# Minibinder substitutions against an Acidobacteriota transcriptional repressor

The target is a transcriptional repressor from an Acidobacteriota bacterium, possibly a single domain of it.

Target sequence: MIVFSPQALQARLTDFRCRCAAAGLAATHQRFVIYRILLESKDHPSPEAVVARVREQIPSISHATVYKNIHTFVEMGLIREVNLLHQTSRLDANLDRHHHLVCEQCRKVVDFYDESLDRAQAAEPAPHGFAIRRYQVEAHGLCSECQSAGGES

Starting binder: GPYEQFIADMQQVMRDFEIMVQDNEDDLAEMLQEIEEEAAENGEMTEEIVRQKKEEVIAAAQQRFVAGIEFAQQMMQIVTQEYQAALAQ

The predicted pose of the binder on its target:
């Protein structure tokens, strides 16, 4: 059982209320729990993993309700999907400019920050007539754990 | 002023609660419909199994409603504390 201090809970509720107001979104208990779990999940969980984590806090919540709220958060820009290039849907509540490392073996996704990659720009004019709004780098390789395990075949 | 902001914030808490109630009712209706559709497609589901599944879904919706009341109470407490802090200035 996890026990949160009253001050920590109040700060999270205040922040949640402000974010919902900015997004035009109703501040409800189920949304609060789902959003908090997404923020705390730094491992870029799949929607199925999010459901499991939410049900630890709200055992009565349905899969459909969690998926509906995840979809709403993506539509409103409160979280992002990380899946365009590698076919696995993942969820990322970190909206700060960052990039991803993807392990090709265990499919772990890790945030990394690199100012030089943040400044990447296409030459003008943009290819194929695009209005480019941002770049995000996805680097594929092996995490340290899989490198160690890879020596045991 | 502080009082007008307090009233607006309390009204928003109540609107959010009403939306939660409606969402909970919509989810319940969808779950009950899914049980009826499964029963129609599965001739092995007895009336007792259907009843038990419906009772479980209804009980879960009641638990979510209670948690929603508690959440709204927490939000009203925060709004009240913000008002009291504003008056102390």
């Amino acid at each position: 059982m996890i026990v949160f201090s009253p001050q920590a809970l109040q700060a999270r509720l205040t922040d949640f209320r402000c974010r919902c107001a900015a997004a035009g979104l109703a501040a409800t208990h189920q949304r609060f729990v789902i959003y908090r779990i997404l923020l705390e999940s730094k491992d870029h969980p799949s929607p199925e993993a999010v459901v499991a984590r939410v049900r630890e806090q709200i055992p009565s919540i349905s899969h459909a309700t969690v998926y509906k709220n995840i979809h709403t958060f993506v539509e409103m820009g409160l979280i992002r999907e990380v899946n365009l290039l590698h076919q696995t849907s993942r969820l990322d509540a970190n909206l700060d400019r960052h990039h991803h490392l993807v392990c090709e073996q265990c499919r772990k996704v890790v945030d990394f920050y690199d100012e030089s990659l943040d400044r990447a720009q296409a030459a003008e004019p943009a290819p194929h007539g695009f209005a480019i709004r941002r770049y995000q780098v996805e680097a594929h390789g092996l995490c340290s754990e899989c490198q160690s395990a890879g020596g045991e075949s | 002023g502080p009082y007008e902001q307090f009233i607006a914030d309390m009204q928003q808490v109540m609107r959010d609660f009403e939306i939660m109630v409606q969402d909970n009712e919509d989810d319940l209706a969808e779950m009950l419909q899914e049980i009826e559709e499964e029963a129609a497609e599965n001739g092995e589901m007895t009336e007792e199994i259907v009843r038990q599944k419906k009772e479980e879904v209804i009980a879960a919706a009641q638990q979510r409603f209670v948690a929603g009341i508690e959440f709204a109470q927490q939000m009203m407490q925060i709004v009240t504390q913000e008002y009291q802090a504003a008056l102390a200035q």

All structures and outcomes here come from prediction, and no affinity has been measured.

## Round 1: D27P/R64E

D27P/R64E comes out far ahead of the starting binder in the prediction and becomes the working design. In binder helix 2, R64 only grazes the target, whereas E64 hydrogen-bonds to target H29 and rests against H29, Q30 and I58. Binder A67 and F71 also pick up target H29 and A27, respectively. In helix 1, proline gives up D27's hydrogen bond to target T65. The glutamate looks the likelier source of the gain, but neither substitution is tested alone.

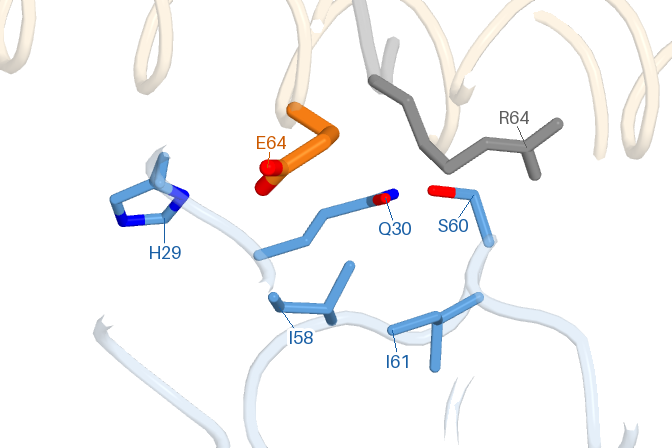
R64E near target H29, Q30 and I58, with the old side chain gray, the new one orange and target residues blue. The close-ups each come from a single predicted structure, whose polar contacts are dashed; some don't hold up in repeat predictions, and the text doesn't count them.

## Round 2: Q74V/M75I/V79Q

The prediction puts Q74V/M75I/V79Q far behind the working design. Within helix 2, V74 still meets target L13 and Q79 leans on target R17, but I75 reaches only R17 where methionine spans both. The contacts just gained by binder A67 and F71 disappear. Shorter, β-branched side chains may fit this helical face poorly, though the cost cannot be assigned to one of them.

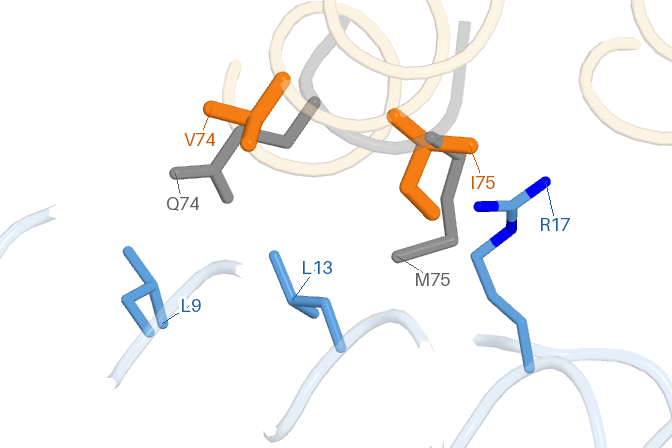
M75I and Q74V beside target L9, L13 and R17.

## Round 3: F71K

F71K falls far behind in the prediction. Binder F71, in helix 2, nestles among target L13, F16, A27, T28, H29 and F32. With lysine there, the binder cannot be placed reliably, so its contacts are unknown. Burying a charge in this largely nonpolar pocket is probably costly, as is losing the ring.

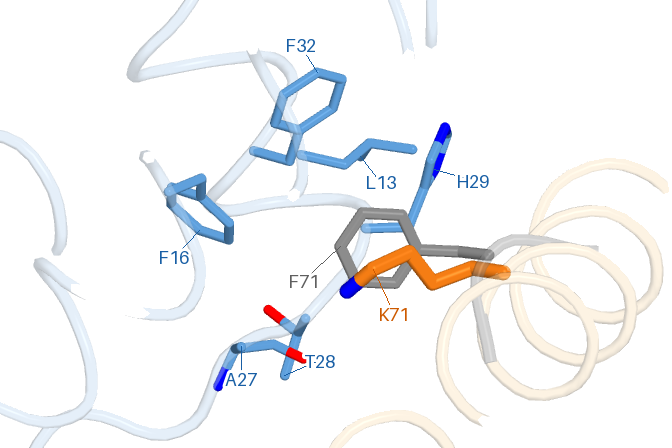
F71K laid onto the earlier design's pose, among target L13, F16, A27, T28, H29 and F32.

## Round 4: D9Q

D9Q comes out behind in the prediction. This helix 1 aspartate forms a salt bridge with target R17 in the starting binder, but only brushes it in the working design, as does glutamine. The contacts do not explain the loss, although a negative charge could attract the arginine from a distance.

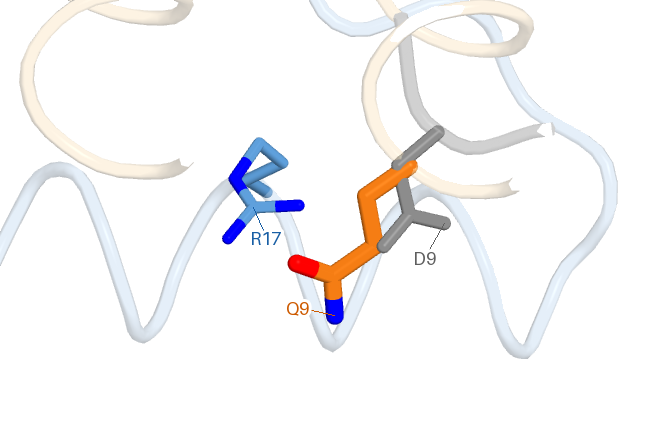
D9Q near target R17.

## Round 5: F71M

With F71M, the binder lands behind in the prediction, though by less than with lysine. Methionine keeps the pocket contacts apart from target A27, and binder N24 gains a hydrogen bond to target Q30. A flexible nonpolar chain seems a partial replacement for a flat ring beside target F16 and F32.

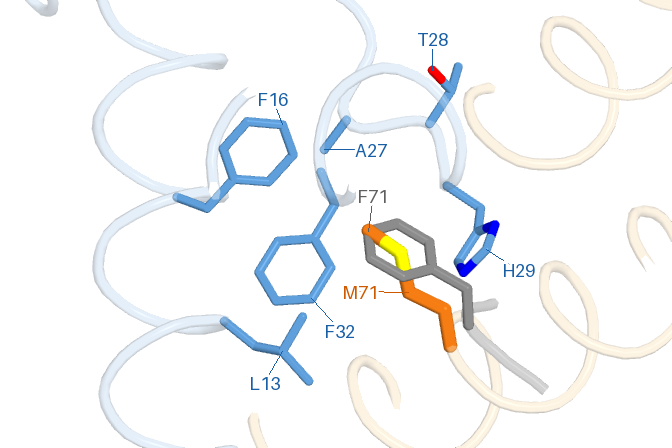
F71M among target L13, F16, A27, T28, H29 and F32.

## Round 6: A60L/M75N

A60L/M75N ends up far behind in the prediction. Both sit in helix 2: L60 keeps alanine's contact with target P59 but loses S60, while N75 keeps R17 but loses L13. Binder E64 and A67 stop nestling against target H29, and F71 leaves A27, although binder E82 gains a hydrogen bond to target T14. As in round 2, replacing M75 accompanies lost L13 contact, but the bulkier L60 could also be responsible.

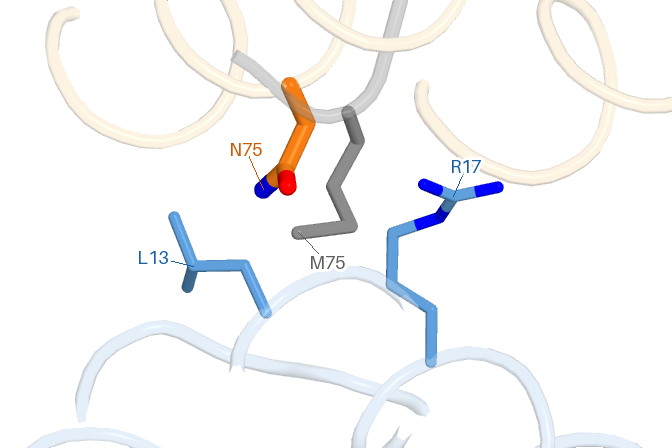
M75N beside target L13 and R17.

## Round 7: V57L

V57L comes out ahead in the prediction and is carried forward. Valine at this helix 2 position makes no lasting contact with the target, while the longer leucine reaches target S60. That added reach, perhaps with leucine's greater preference for helices, plausibly explains the gain.

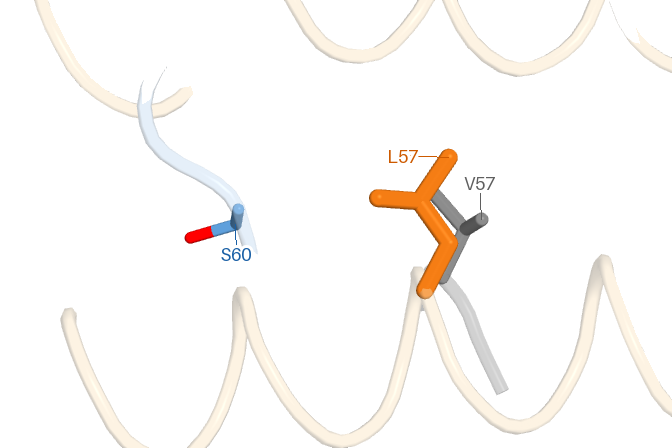
V57L beside target S60.

## Round 8: P27D/E34W/A67S

The prediction places P27D/E34W/A67S ahead, making it the working design. Proline only skims target S62, whereas the restored D27 lies against I61 and hydrogen-bonds to S62 and T65, whose hydroxyls suit a carboxylate. Binder I19 gains target T28, and M20 gains Q30, including a backbone hydrogen bond, while F71 loses A27. Position 34 in helix 1 stays clear of the target, and S67 meets H29 as alanine does. The contacts point to D27, without isolating it.

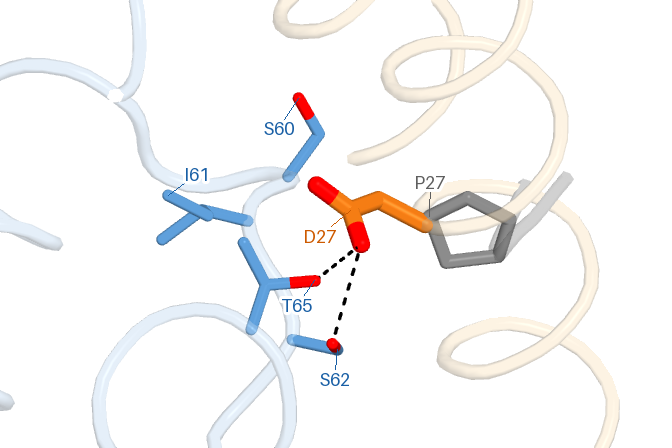
P27D beside target S60, I61, S62 and T65.

## Round 9: D9N/A61K

D9N/A61K drops far behind in the prediction. N9, like aspartate, hardly reaches target R17. In helix 2, A61 hydrogen-bonds to target S60 through its backbone, while K61 lies against that serine and bonds to the serine's backbone. Binder E64 gains hydrogen bonds to target Q30 and S60, but I19 loses T28, and M20 loses H29 and its bond to Q30. Removing D9's charge may again contribute, though the lysine's share is unknown.

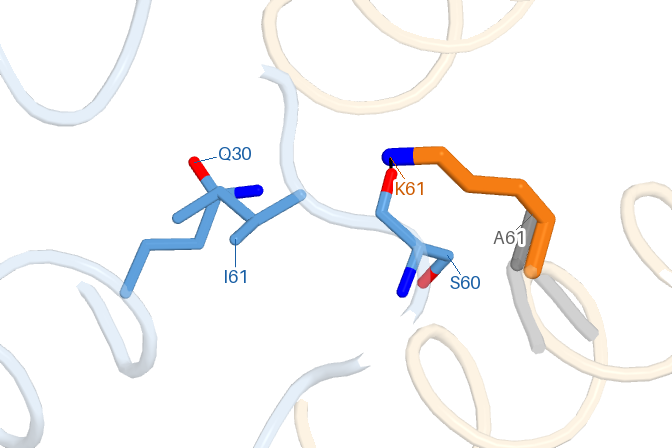
A61K near target Q30, S60 and I61.

## Round 10: M31L

M31L comes out level in the prediction and is not kept. In helix 1, methionine covers target I61 and S62, while leucine covers S60 and S62. Binder D27 adds a bond to the backbone of target S62, as binder E30 loses that serine. Either nonpolar side chain appears to serve against this loop.

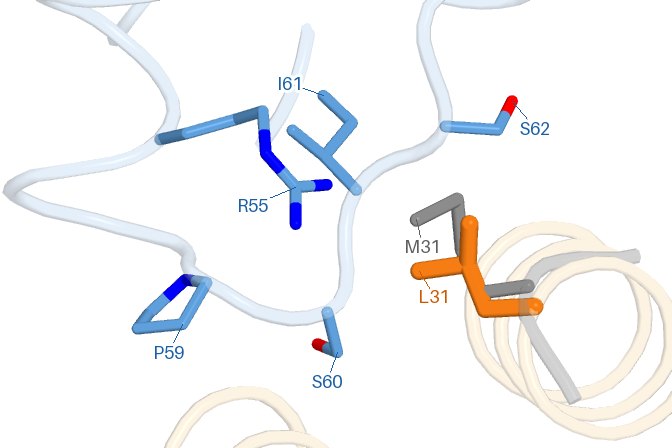
M31L near target S60, I61 and S62.

## Round 11: D16R/D27Q/E64I

D16R/D27Q/E64I trails far behind in the prediction. In helix 1, R16 keeps target A26 but lacks aspartate's hydrogen bond to the A27 backbone. Q27 meets target S60 instead of bonding to S62 and T65, and I64 trades H29 for Q57 while keeping I58. The binder shifts, with I19 and M20 leaving target T28. Removing these carboxylates together probably loosens its polar anchoring, but their individual roles remain unresolved.

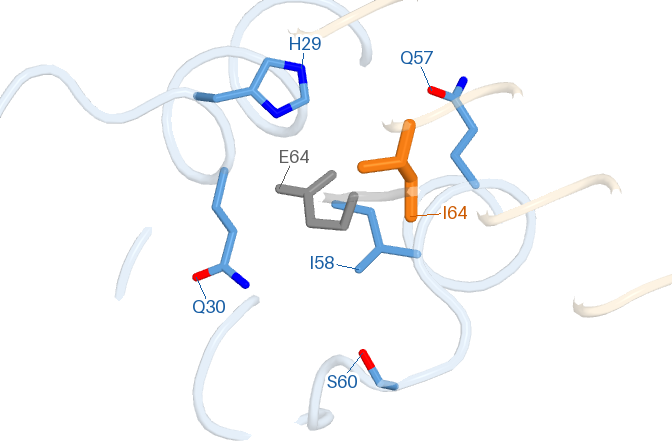
E64I near target H29, Q30, Q57, I58 and S60.

## Round 12: I19A

The prediction shows I19A about even with the working design, so I19 stays. This helix 1 isoleucine rests on target A26 and T28, which alanine scarcely reaches, and binder M20 also loses target H29. These contacts apparently contribute little.

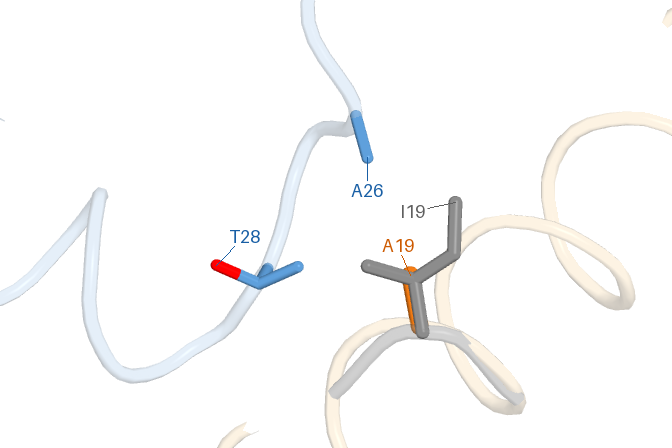
I19A beside target A26 and T28.

## Round 13: E30A/A61V/G68S

E30A/A61V/G68S also finishes level in the prediction and is set aside. A30 in helix 1 largely withdraws from target S62. In helix 2, V61 loses the backbone bond to target S60, and S68, like glycine, only grazes H29. Binder D27 gains bonds to target Q30 and the S62 backbone, while I19 loses T28 and M20 loses Q30. The changes may be individually minor or may cancel.

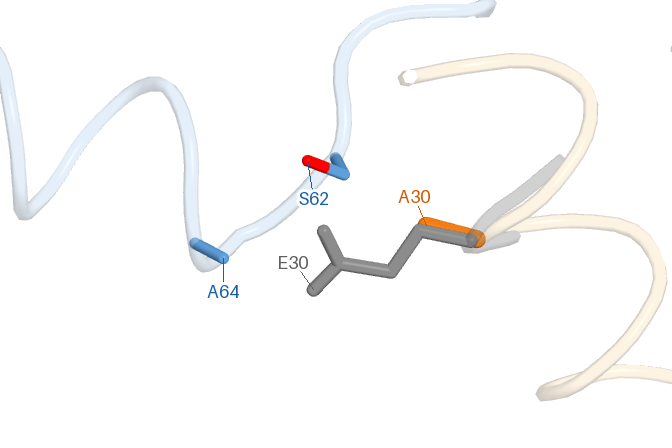
E30A near target S62 and A64.

## Round 14: E30K/F71L/E82R

E30K/F71L/E82R comes out far behind in the prediction. The binder adopts a different pose, with K30 leaving target S62 to meet target H71 and form a salt bridge with target E81. Binder L71 and R82 lose steady contact with the target, giving up the aromatic pocket and the R17 salt bridge. Losing the ring and placing arginine opposite arginine could each disfavor the original pose.

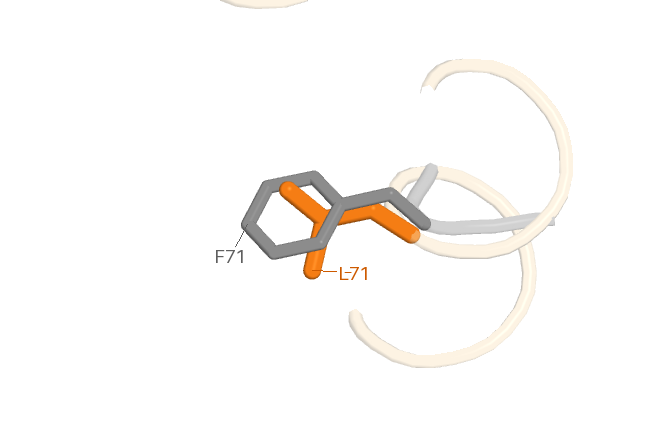
F71L with the old binder laid onto the new pose, where no target residue is close enough to be drawn.

## Round 15: E64N

E64N holds level in the prediction, and E64 is retained. Asparagine keeps target I58 but loses H29, hydrogen bond included, while binder F71 regains target A27. Neither that bond nor the negative charge seems essential here, so any benefit of R64E may come partly from removing arginine.

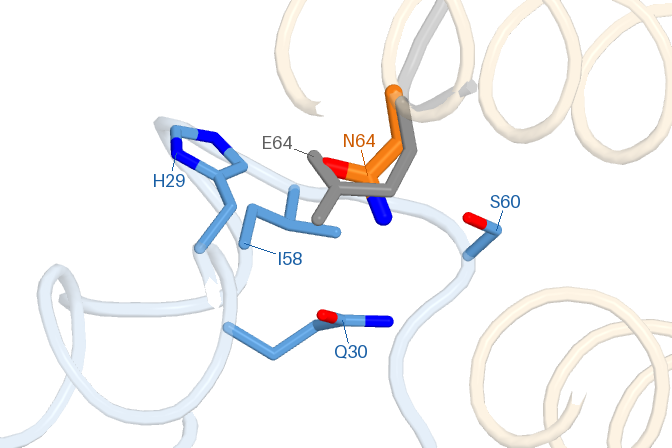
E64N near target H29, Q30, I58 and S60.

## Final design and target preferences

The best design is the one from round 8, which carries E34W/V57L/R64E/A67S relative to the start. It comes out far ahead of the starting binder, with a confidently predicted interface.

Final binder: GPYEQFIADMQQVMRDFEIMVQDNEDDLAEMLQWIEEEAAENGEMTEEIVRQKKEELIAAAQQEFVSGIEFAQQMMQIVTQEYQAALAQ

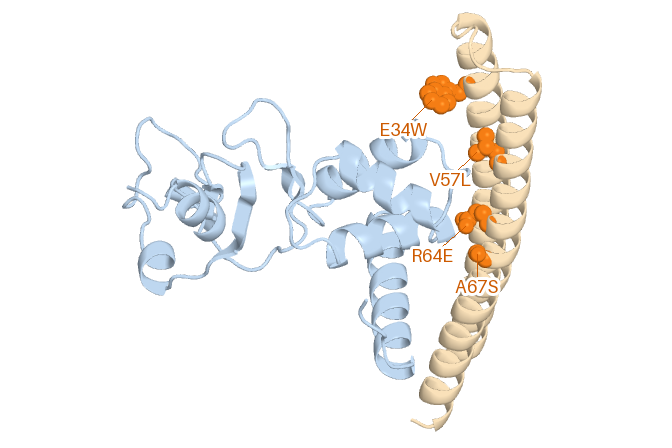
The final complex, with the target pale blue, the binder pale orange and side chains that differ from the start as orange spheres.

The predictions most clearly favor phenylalanine at binder position 71, in the pocket formed by target L13, F16, T28, H29 and F32. Methionine does worse there, and lysine much worse. Nearby, the favored design has binder Q74, M75 and I78 covering target L13, with Q81 bonding to target Q10 and E82 pairing with R17. Aspartate is preferred to glutamine at binder position 9, despite little direct contact.

Along the target's loops, the predictions favor leucine over valine at binder position 57, although its S60 contact is not evident in the final model. Position 64 takes glutamate or asparagine, position 31 methionine or leucine, and position 19 tolerates alanine. Evidence from combined substitutions supports keeping binder D16 for the target A27 backbone, D27 for S62 and T65, and a small residue at 60. It also argues against shortening M75, stripping the interface of its carboxylates, or setting a positive charge opposite target R17.